The target was a Cro/CI family transcriptional regulator from an unclassified Pseudomonas.

Target sequence: MNGIGRRLKYERIRLGFTQAQFGSVGGVATNAQAHYESGVRVPRADYFAGVAAAGADVMYVLSGGRSRPCGVALPEHERFFIESYRSLPGSGKHLIHQLLEMLCDERFVRCLMCHVQHVGSCGYDTQNAMSPD

Starting minibinder sequence: SDSDKKLEKLLKKLKDKVKELKKVRKDAKKKGDYSDKTIKKIDKIKDEIDDIQQDLVNFVGKKYGLSPDLAKNLMKVMKYIVYYIYMRPFS

Backbone model:
């Protein structure tokens, strides 16, 4: 298996599921999920539809595209977002700011924008502030 | 202006659908309900979100003359905000 099982396990852990929970998402028993993650069996398309609906990045699992490990502050993931945002004209930046204000709290948005403007100068961890209850 | 009202409508529509997706996924996880019906419901909401995001990109792109590459970047940034910032399910 060309790493599909390893990347599938990685996505499950990123999403915070046990093997039983993730298998249920994909319509399979826990044993089948374990076999998928070890690479003994390749999942079918309906399984992938299920896990994608729960937030798994199926493109990453299948193709080994750019890895975004869960729970790790990846400079490349954060840098990709920052670089893409910076490339936008003012109209695009305005739209993104409006979207952030709608979805996220003011403190997170302010700190994220400070970080985007001064890469490495803000100590705020964007992962920890994403949905303050 | 009428242009600002259209943008505001699209953004509110996006906000409502993204929050709906988050609730449906949270409820499905809590109940362990990943039946075909639930998966199809989630997929439909994601398709609607993608459609709204495309409408936003088209509106902004047409209004301000964004190149296709910049429009693609705008779409990528919006998707990251929704799916990797807002929807991130950490325990």
């Amino acid at each position: 298996m060309n790493g599909i099982g390893r990347r599938l396990k990685y996505e499950r852990i990123r999403l915070g599921f046990t093997q039983a929970q993730f298998g249920s998402v994909g319509g399979v028993a826990t044993n089948a999920q374990a076999h998928y993650e070890s690479g003994v069996r390749v999942p079918r398309a309906d399984y992938f539809a299920g896990v994608a609906a729960a937030g798994a990045d199926v493109m990453y699992v299948l193709s080994g595209g750019r890895s975004r490990p869960c729970g790790v502050a990846l400079p490349e993931h954060e840098r990709f977002f920052i670089e893409s945002y910076r490339s936008l004209p003012g109209s695009g930046k305005h739209l993104i700011h409006q979207l952030l204000e709608m979805l996220c709290d003011e403190r997170f948005v302010r700190c994220l924008m400070c970080h985007v403007q001064h890469v490495g100068s803000c100590g705020y961890d964007t992962q920890n502030a994403m949905s303050p209850d | 202006s009428d242009s600002d009202k259209k943008l505001e409508k699209l953004l509110k529509k996006l906000k409502d659908k993204v929050k709906e997706l988050k609730k449906v996924r949270k409820d499905a996880k809590k109940k362990g309900d990943y039946s075909d019906k639930t998966i199809k419901k989630i997929d439909k909401i994601k398709d609607e979100i993608d459609d709204i995001q495309q409408d936003l990109v088209n509106f902004v792109g047409k209004k301000y003359g964004l190149s296709p590459d910049l429009a693609k970047n705008l779409m990528k940034v919006m998707k990251y905000i929704v799916y990797y910032i807002y929807m991130r399910p950490f325990s």

All structures and binding effects described here were computed, and would need experiments to confirm them.

## Mutant 1: V18E+R88Q

In the starting design, the first reference, Val18 of helix 1 rested against target Leu103, while the loop residue Arg88 had no lasting contact. Compared with the reference, the binder carrying V18E+R88Q showed a predicted loss of affinity. It could not be placed reliably on the target, possibly because a carboxylate was a poor partner for leucine, although the two changes were not separated.

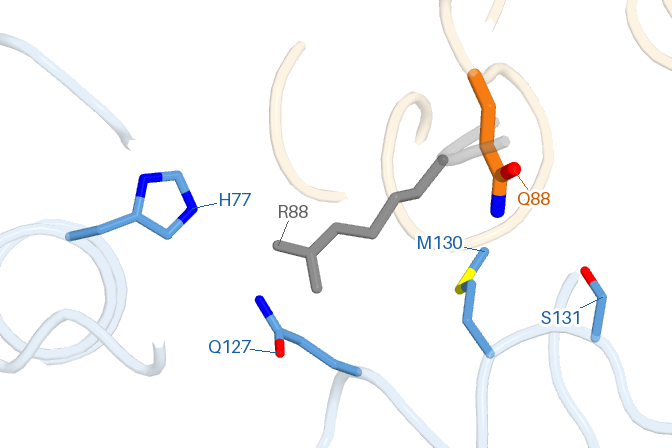
R88Q overlaid on the reference pose near target His77, Gln127 and Met130, with the old side chain gray, the new one orange and target residues blue. Each close-up shows one of several predicted models, with close polar atoms joined by dashes; the discussion ignores those that don't recur across predictions.

## Mutant 2: L14V+R25E+L66V

In helix 1, Leu14 touched target Leu99 and Arg25 grazed target Leu15, while Leu66, in a binder loop, met target Pro89. For the L14V+R25E+L66V mutant, the computed strength of binding shrank. No dependable binding mode emerged. The shorter valines may have fallen short of their nonpolar partners, and the charge reversal may also have contributed.

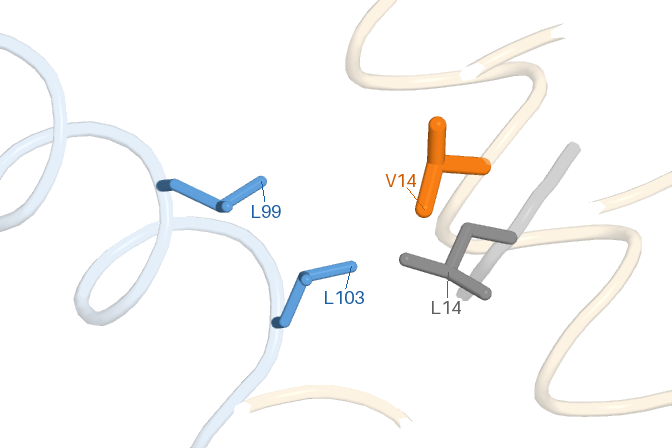
L14V beside target Leu99 and Leu103.

## Mutant 3: K15F+I42Y+Y64W

Binder Lys15 lay against target Met102, and in helix 2 Tyr64 touched target Ser91 while Ile42 had no regular partner. The predictions suggested that K15F+I42Y+Y64W left affinity lower. The geometry of the complex was uncertain, so contacts offered no explanation, though three bulkier aromatic side chains may have been hard to accommodate.

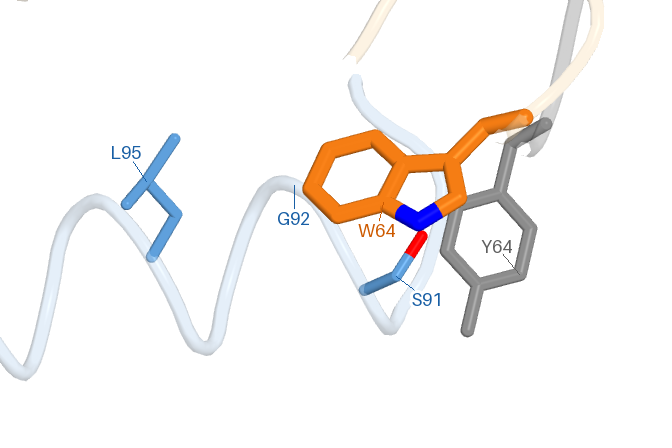
Y64W near target Ser91, Gly92 and Leu95.

## Mutant 4: I81V+Y84H

In helix 3, Ile81 sat among target Phe81, Ile96, Leu99 and Leu100, and Tyr84 leaned on target His77. I81V+Y84H was expected to strengthen the complex, and this mutant became the reference.

Val81 retained only the two leucines, while His84 kept target His77 and added a hydrogen bond to target Arg66. Binder Asn73 gained a hydrogen bond to the backbone of target Ser84, and both it and binder Val77 reached target Leu88. The smaller side chains may together have let helix 3 settle more closely.

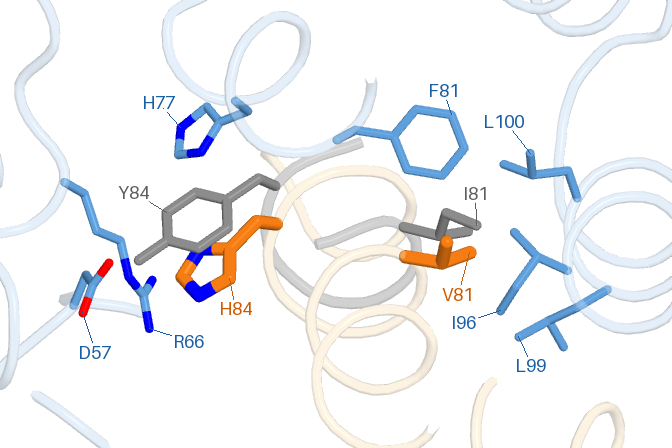
I81V+Y84H among target Arg66, His77, Phe81, Leu99 and Leu100.

## Mutant 5: Y80F+Y83D+M87Q

Binder Tyr80 hydrogen-bonded to target His77 and touched target Phe80 and Phe81, whereas its helix 3 neighbors Tyr83 and Met87 had no persistent contacts. In simulations, the Y80F+Y83D+M87Q mutant bound far less favorably than the reference. It had no well-defined position on the target. Phenylalanine lacked the hydrogen-bonding hydroxyl, but either accompanying change could equally have been responsible.

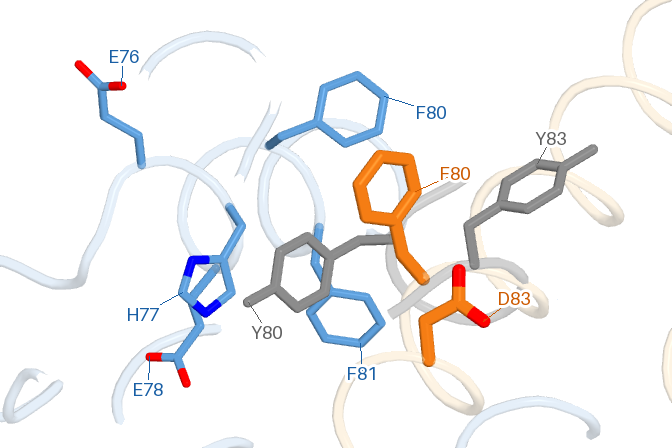
Y80F+Y83D near target His77, Phe80 and Phe81.

## Mutant 6: M75L+M87Q

Neither Met75 nor Met87 of helix 3 engaged the target consistently. M75L+M87Q was flagged in the calculations for a possible large loss of affinity. No reliable complex was obtained, and the old contacts did not explain why. M87Q had now appeared in two severe predicted losses, which cast suspicion on it without isolating it.

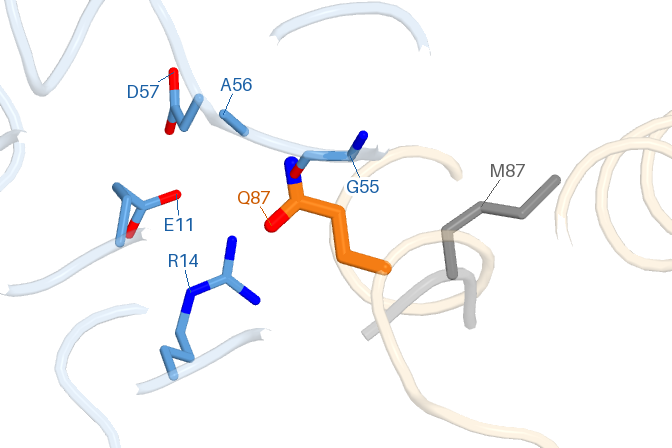
M87Q overlaid on the reference pose near target Glu11, Arg14 and Asp57.

## Mutant 7: K76R+Y83D

Lys76 and Tyr83, both in helix 3, lacked stable partners on the target. Relative to the reference, the binder carrying K76R+Y83D showed a drop in predicted affinity. Arg76 reached target Phe80, and the backbone of Asp83 hydrogen-bonded to target Arg14. However, the binder moved, separating its Leu66, Met78 and Tyr80 from target Pro89, Ile96 and Phe80, respectively. The lost nonpolar packing probably outweighed the additions.

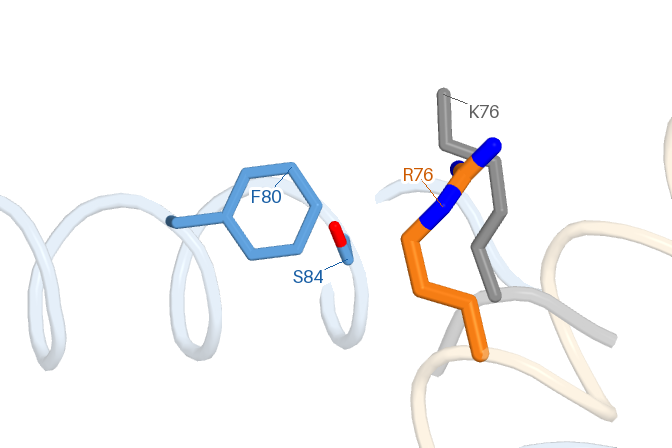
K76R beside target Phe80 and Ser84.

## Mutant 8: L66Y+Y83D+I85G

Binder Leu66 touched target Pro89, Tyr83 was unengaged, and Ile85 of helix 3 met target Phe81, Leu100 and Phe108. For the L66Y+Y83D+I85G mutant, the modelled strength of binding grew, and all three changes were carried forward.

Tyr66 kept the proline contact and hydrogen-bonded to target Ser91 and the backbone of Gly92. Asp83 found no partner, and Gly85 only brushed target Leu103 and Cys104. As the binder shifted, its Val82 gained target Leu103, its Leu14 lost target Leu99, and its Leu11 exchanged target Leu95 and Gln98 for Leu99. Tyrosine plausibly suited the loop by offering both a ring and a hydroxyl, though the room left by glycine may also have mattered.

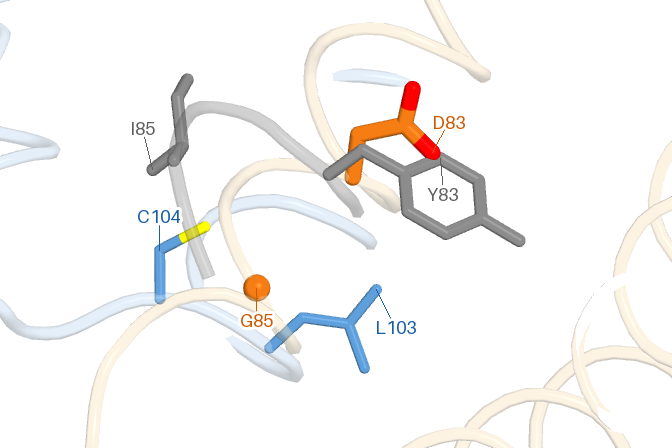
I85G+Y83D near target Leu103 and Cys104, with the old binder overlaid on the new pose.

## Mutant 9: R25K+M78Q+V81F

Binder Arg25 had no steady partner, but Met78 and Val81 both rested on target Leu99, and the valine also touched target Leu100. It appeared from the predictions that R25K+M78Q+V81F left affinity much lower. The binder could not be positioned with confidence. A polar amide and a bulky ring were probably ill suited to this closely fitted leucine surface.

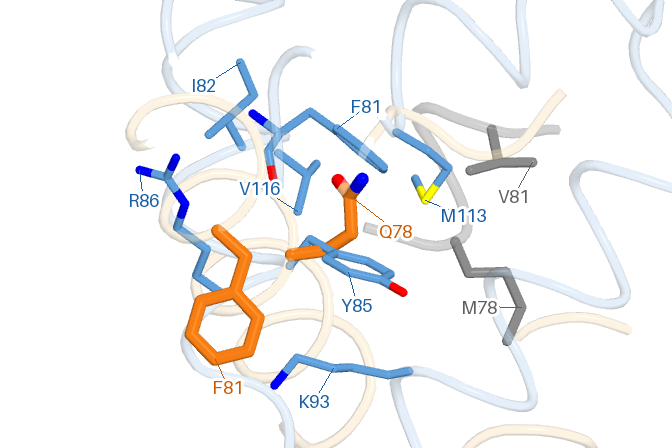
V81F+M78Q overlaid on the reference pose, with target Phe81, Ile82 and Tyr85.

## Mutant 10: L7P+L74K+Y80L

Binder Leu7 skimmed target Leu95, Leu74 nestled among target Leu88, Leu95 and Ile96, and Tyr80 met target His77 and Phe81. L7P+L74K+Y80L was expected to weaken the complex greatly. No trustworthy arrangement resulted, and each change was a plausible cause: proline could disrupt helix 1, lysine brought charge to a hydrophobic site, and leucine removed an aromatic ring.

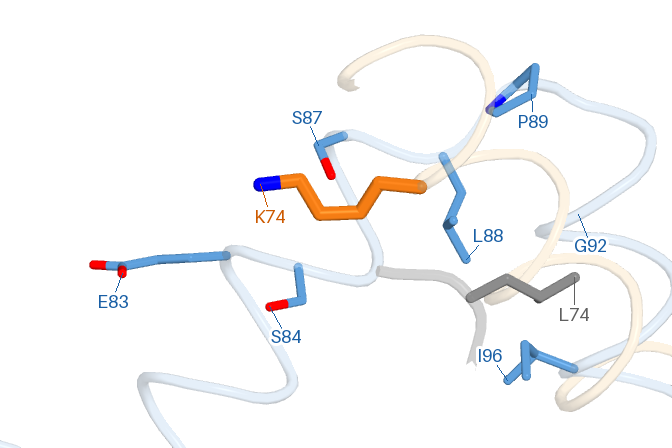
L74K overlaid on the reference pose near target Leu88, Gly92 and Ile96.

## Mutant 11: N73D+Y80W+M87T

Binder Asn73 hydrogen-bonded to target Ser87 and the backbone of Ser84, Tyr80 touched target His77 and Phe81, and Met87 grazed target Arg14 and Leu15. In simulations, the N73D+Y80W+M87T mutant bound about as favorably as the reference, which was retained.

In a shifted pose, Trp80 hydrogen-bonded to the backbone of target His77 and extended to target Glu78, Phe80, Phe108 and Leu112. Asp73 lost the serine hydrogen bonds, Thr87 had no partner, and binder Lys76 left target Phe80. Gains around the larger ring may have been cancelled by these losses.

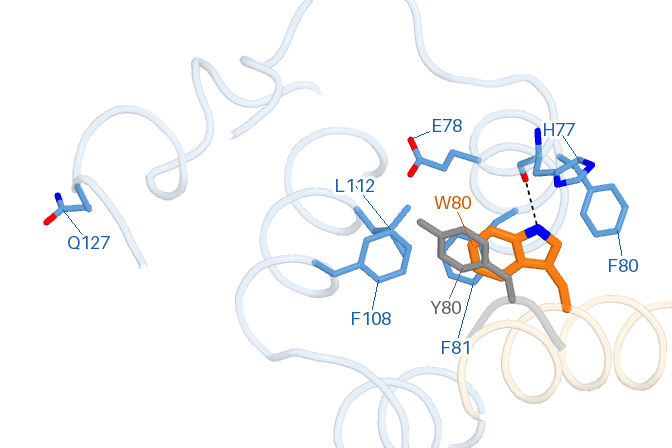
Y80W among target His77, Phe81, Phe108 and Leu112.

## Mutant 12: K15R+R25T+Y64R

Binder Lys15 and Tyr64 lay against target Met102 and Ser91, respectively, while Arg25 made no lasting contact. Against the reference, the binder carrying K15R+R25T+Y64R showed a computed loss of affinity. The pose moved, yet Arg15 added target Leu103, Arg64 kept Ser91, and binder Tyr80 gained target Glu78. Thr25 stayed unengaged. These contacts did not account for the decline.

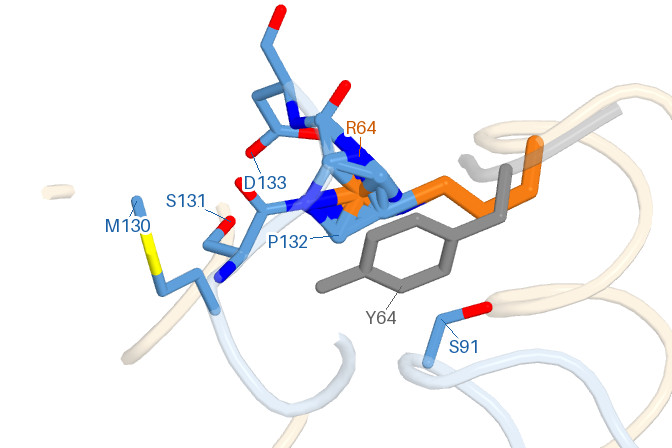
Y64R near target Ser91 and Asp133, with the old binder overlaid on the new pose.

## Mutant 13: L11K+Y80F+R88Q

Leu11 of helix 1 touched target Leu99 and Met102, Tyr80 met target His77 and Phe81, and Arg88 had no regular partner. For the L11K+Y80F+R88Q mutant, the predicted strength of binding rose, making it the new reference.

Lys11 kept both contacts, added target Leu95 and hydrogen-bonded to target Gln98. Binder Phe80 preserved the ring's packing, and Gln88 remained free. With a shift in pose, binder Leu14 regained target Leu99 and Lys15 reached target Leu103, while binder Leu74 and Val82 lost target Leu95 and Leu103. Lysine may have helped by laying its hydrocarbon stem on the nonpolar surface and offering its amine to glutamine, though it was not tested alone.

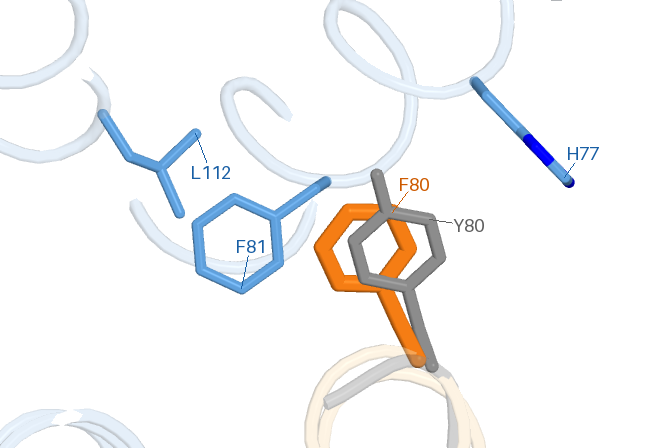
Y80F near target His77, Phe81 and Leu112, with the old binder overlaid on the new pose.

## Mutant 14: M75L+V77A

In helix 3, Met75 had no persistent contact, whereas Val77 faced target Phe81, Ser84, Leu88 and Ile96. The modelling suggested that M75L+V77A left affinity higher, and both changes were kept.

Ala77 touched only target Phe81 and Ile96, and Leu75 remained unengaged. Farther away, binder Lys29 gained target Gly16 and Phe17, and binder Tyr34 also reached Phe17, although Lys11 lost target Leu99. The small alanine may have allowed a closer overall fit. The presence of M75L here also pointed further toward M87Q as the difficulty in mutant 6.

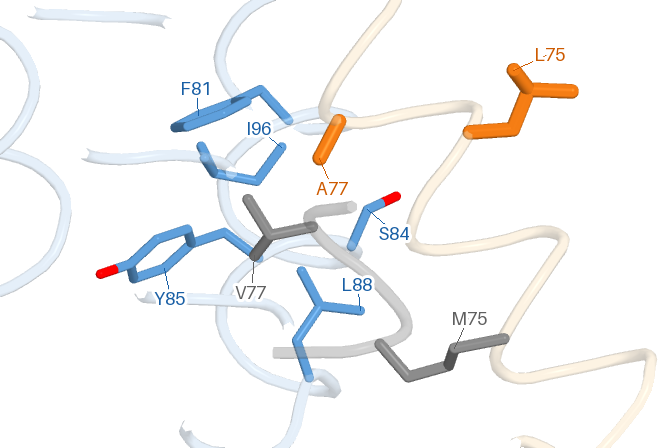
V77A+M75L near target Phe81, Ser84, Leu88 and Ile96.

## Mutant 15: N73Q+K79L

Binder Asn73 touched target Ser84 and hydrogen-bonded to target Ser87, while Lys79 in the same helix had no stable partner. N73Q+K79L was expected to weaken the complex severely. Gln73 hydrogen-bonded to Ser84 instead of Ser87, and Leu79 made no steady contact. The longer amide may have fitted the serines less well, but this modest rearrangement hardly explained so large an effect.

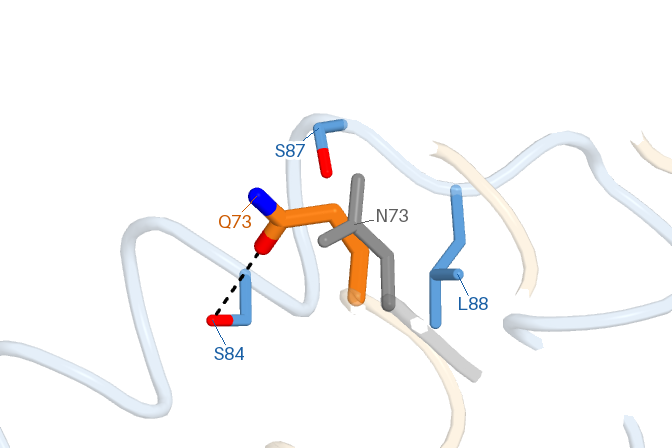
N73Q beside target Ser84, Ser87 and Leu88.

## Mutant 16: I39V+A77R

Ile39 of helix 2 rested on target Ala53, and binder Ala77 on target Phe81 and Ile96. In simulations, the I39V+A77R mutant bound far less favorably than the reference. No convincing pose was found. A long, charged arginine probably could not occupy a nonpolar site that had accepted valine and alanine, although I39V may have contributed.

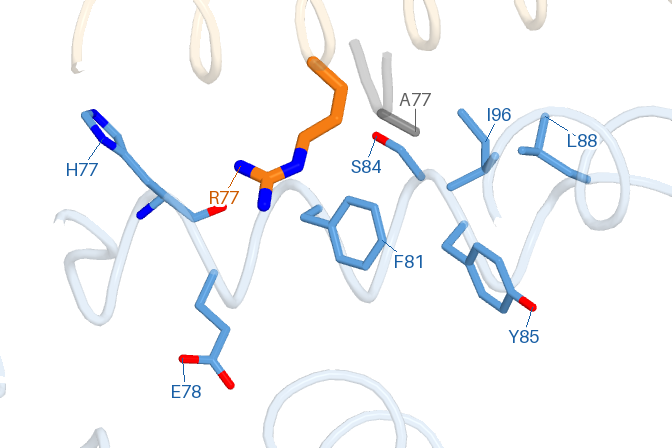
A77R overlaid on the reference pose near target Phe81, Tyr85 and Ile96.

## The resulting design and the target's preferences

Mutant 14 was the best design overall, with far better predicted binding than the start. It carried L11K+L66Y+M75L+V77A+Y80F+I81V+Y83D+Y84H+I85G+R88Q.

Final sequence: SDSDKKLEKLKKKLKDKVKELKKVRKDAKKKGDYSDKTIKKIDKIKDEIDDIQQDLVNFVGKKYGYSPDLAKNLLKAMKFVVDHGYMQPFS

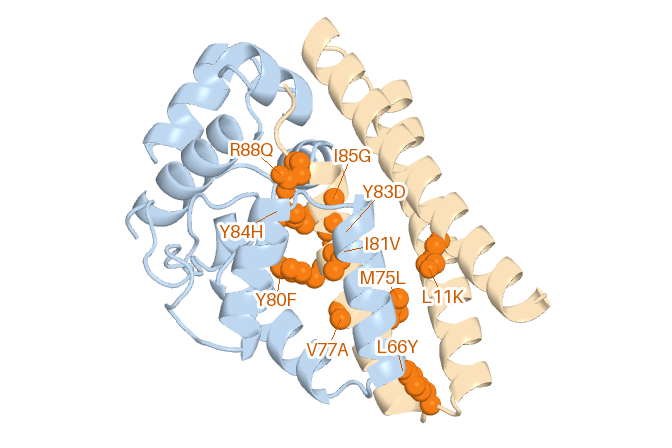
The whole final complex, with the target pale blue, the binder pale orange and side chains that differ from the start shown as orange spheres.

The predictions favored a nonpolar face on helix 3 against target Phe81, Leu88, Ile96, Leu99 and Leu100. On the binder, this meant leucine at 74, methionine at 78, small side chains at 77 and 81, and an aromatic ring at 80 that did not need a hydroxyl. Binder His84 ended up against target Cys104 and Phe108, while Leu14, Lys15 and Val18 of helix 1 covered target Leu99, Met102 and Leu103.

Around this core, the favored designs combined packing with hydrogen bonds: binder Lys11 to target Gln98, Tyr66 to target Ser91 and Gly92, Asn73 to target Ser87, and Lys29 to the backbone of target Leu15 and Gly16.

The predictions disfavored mutants with charge at binder positions 18, 74 or 77, a bulky ring at 81, glutamine at 73, 78 or 87, or a replacement for Tyr64. Because every mutant combined changes, each of these preferences remained an inference.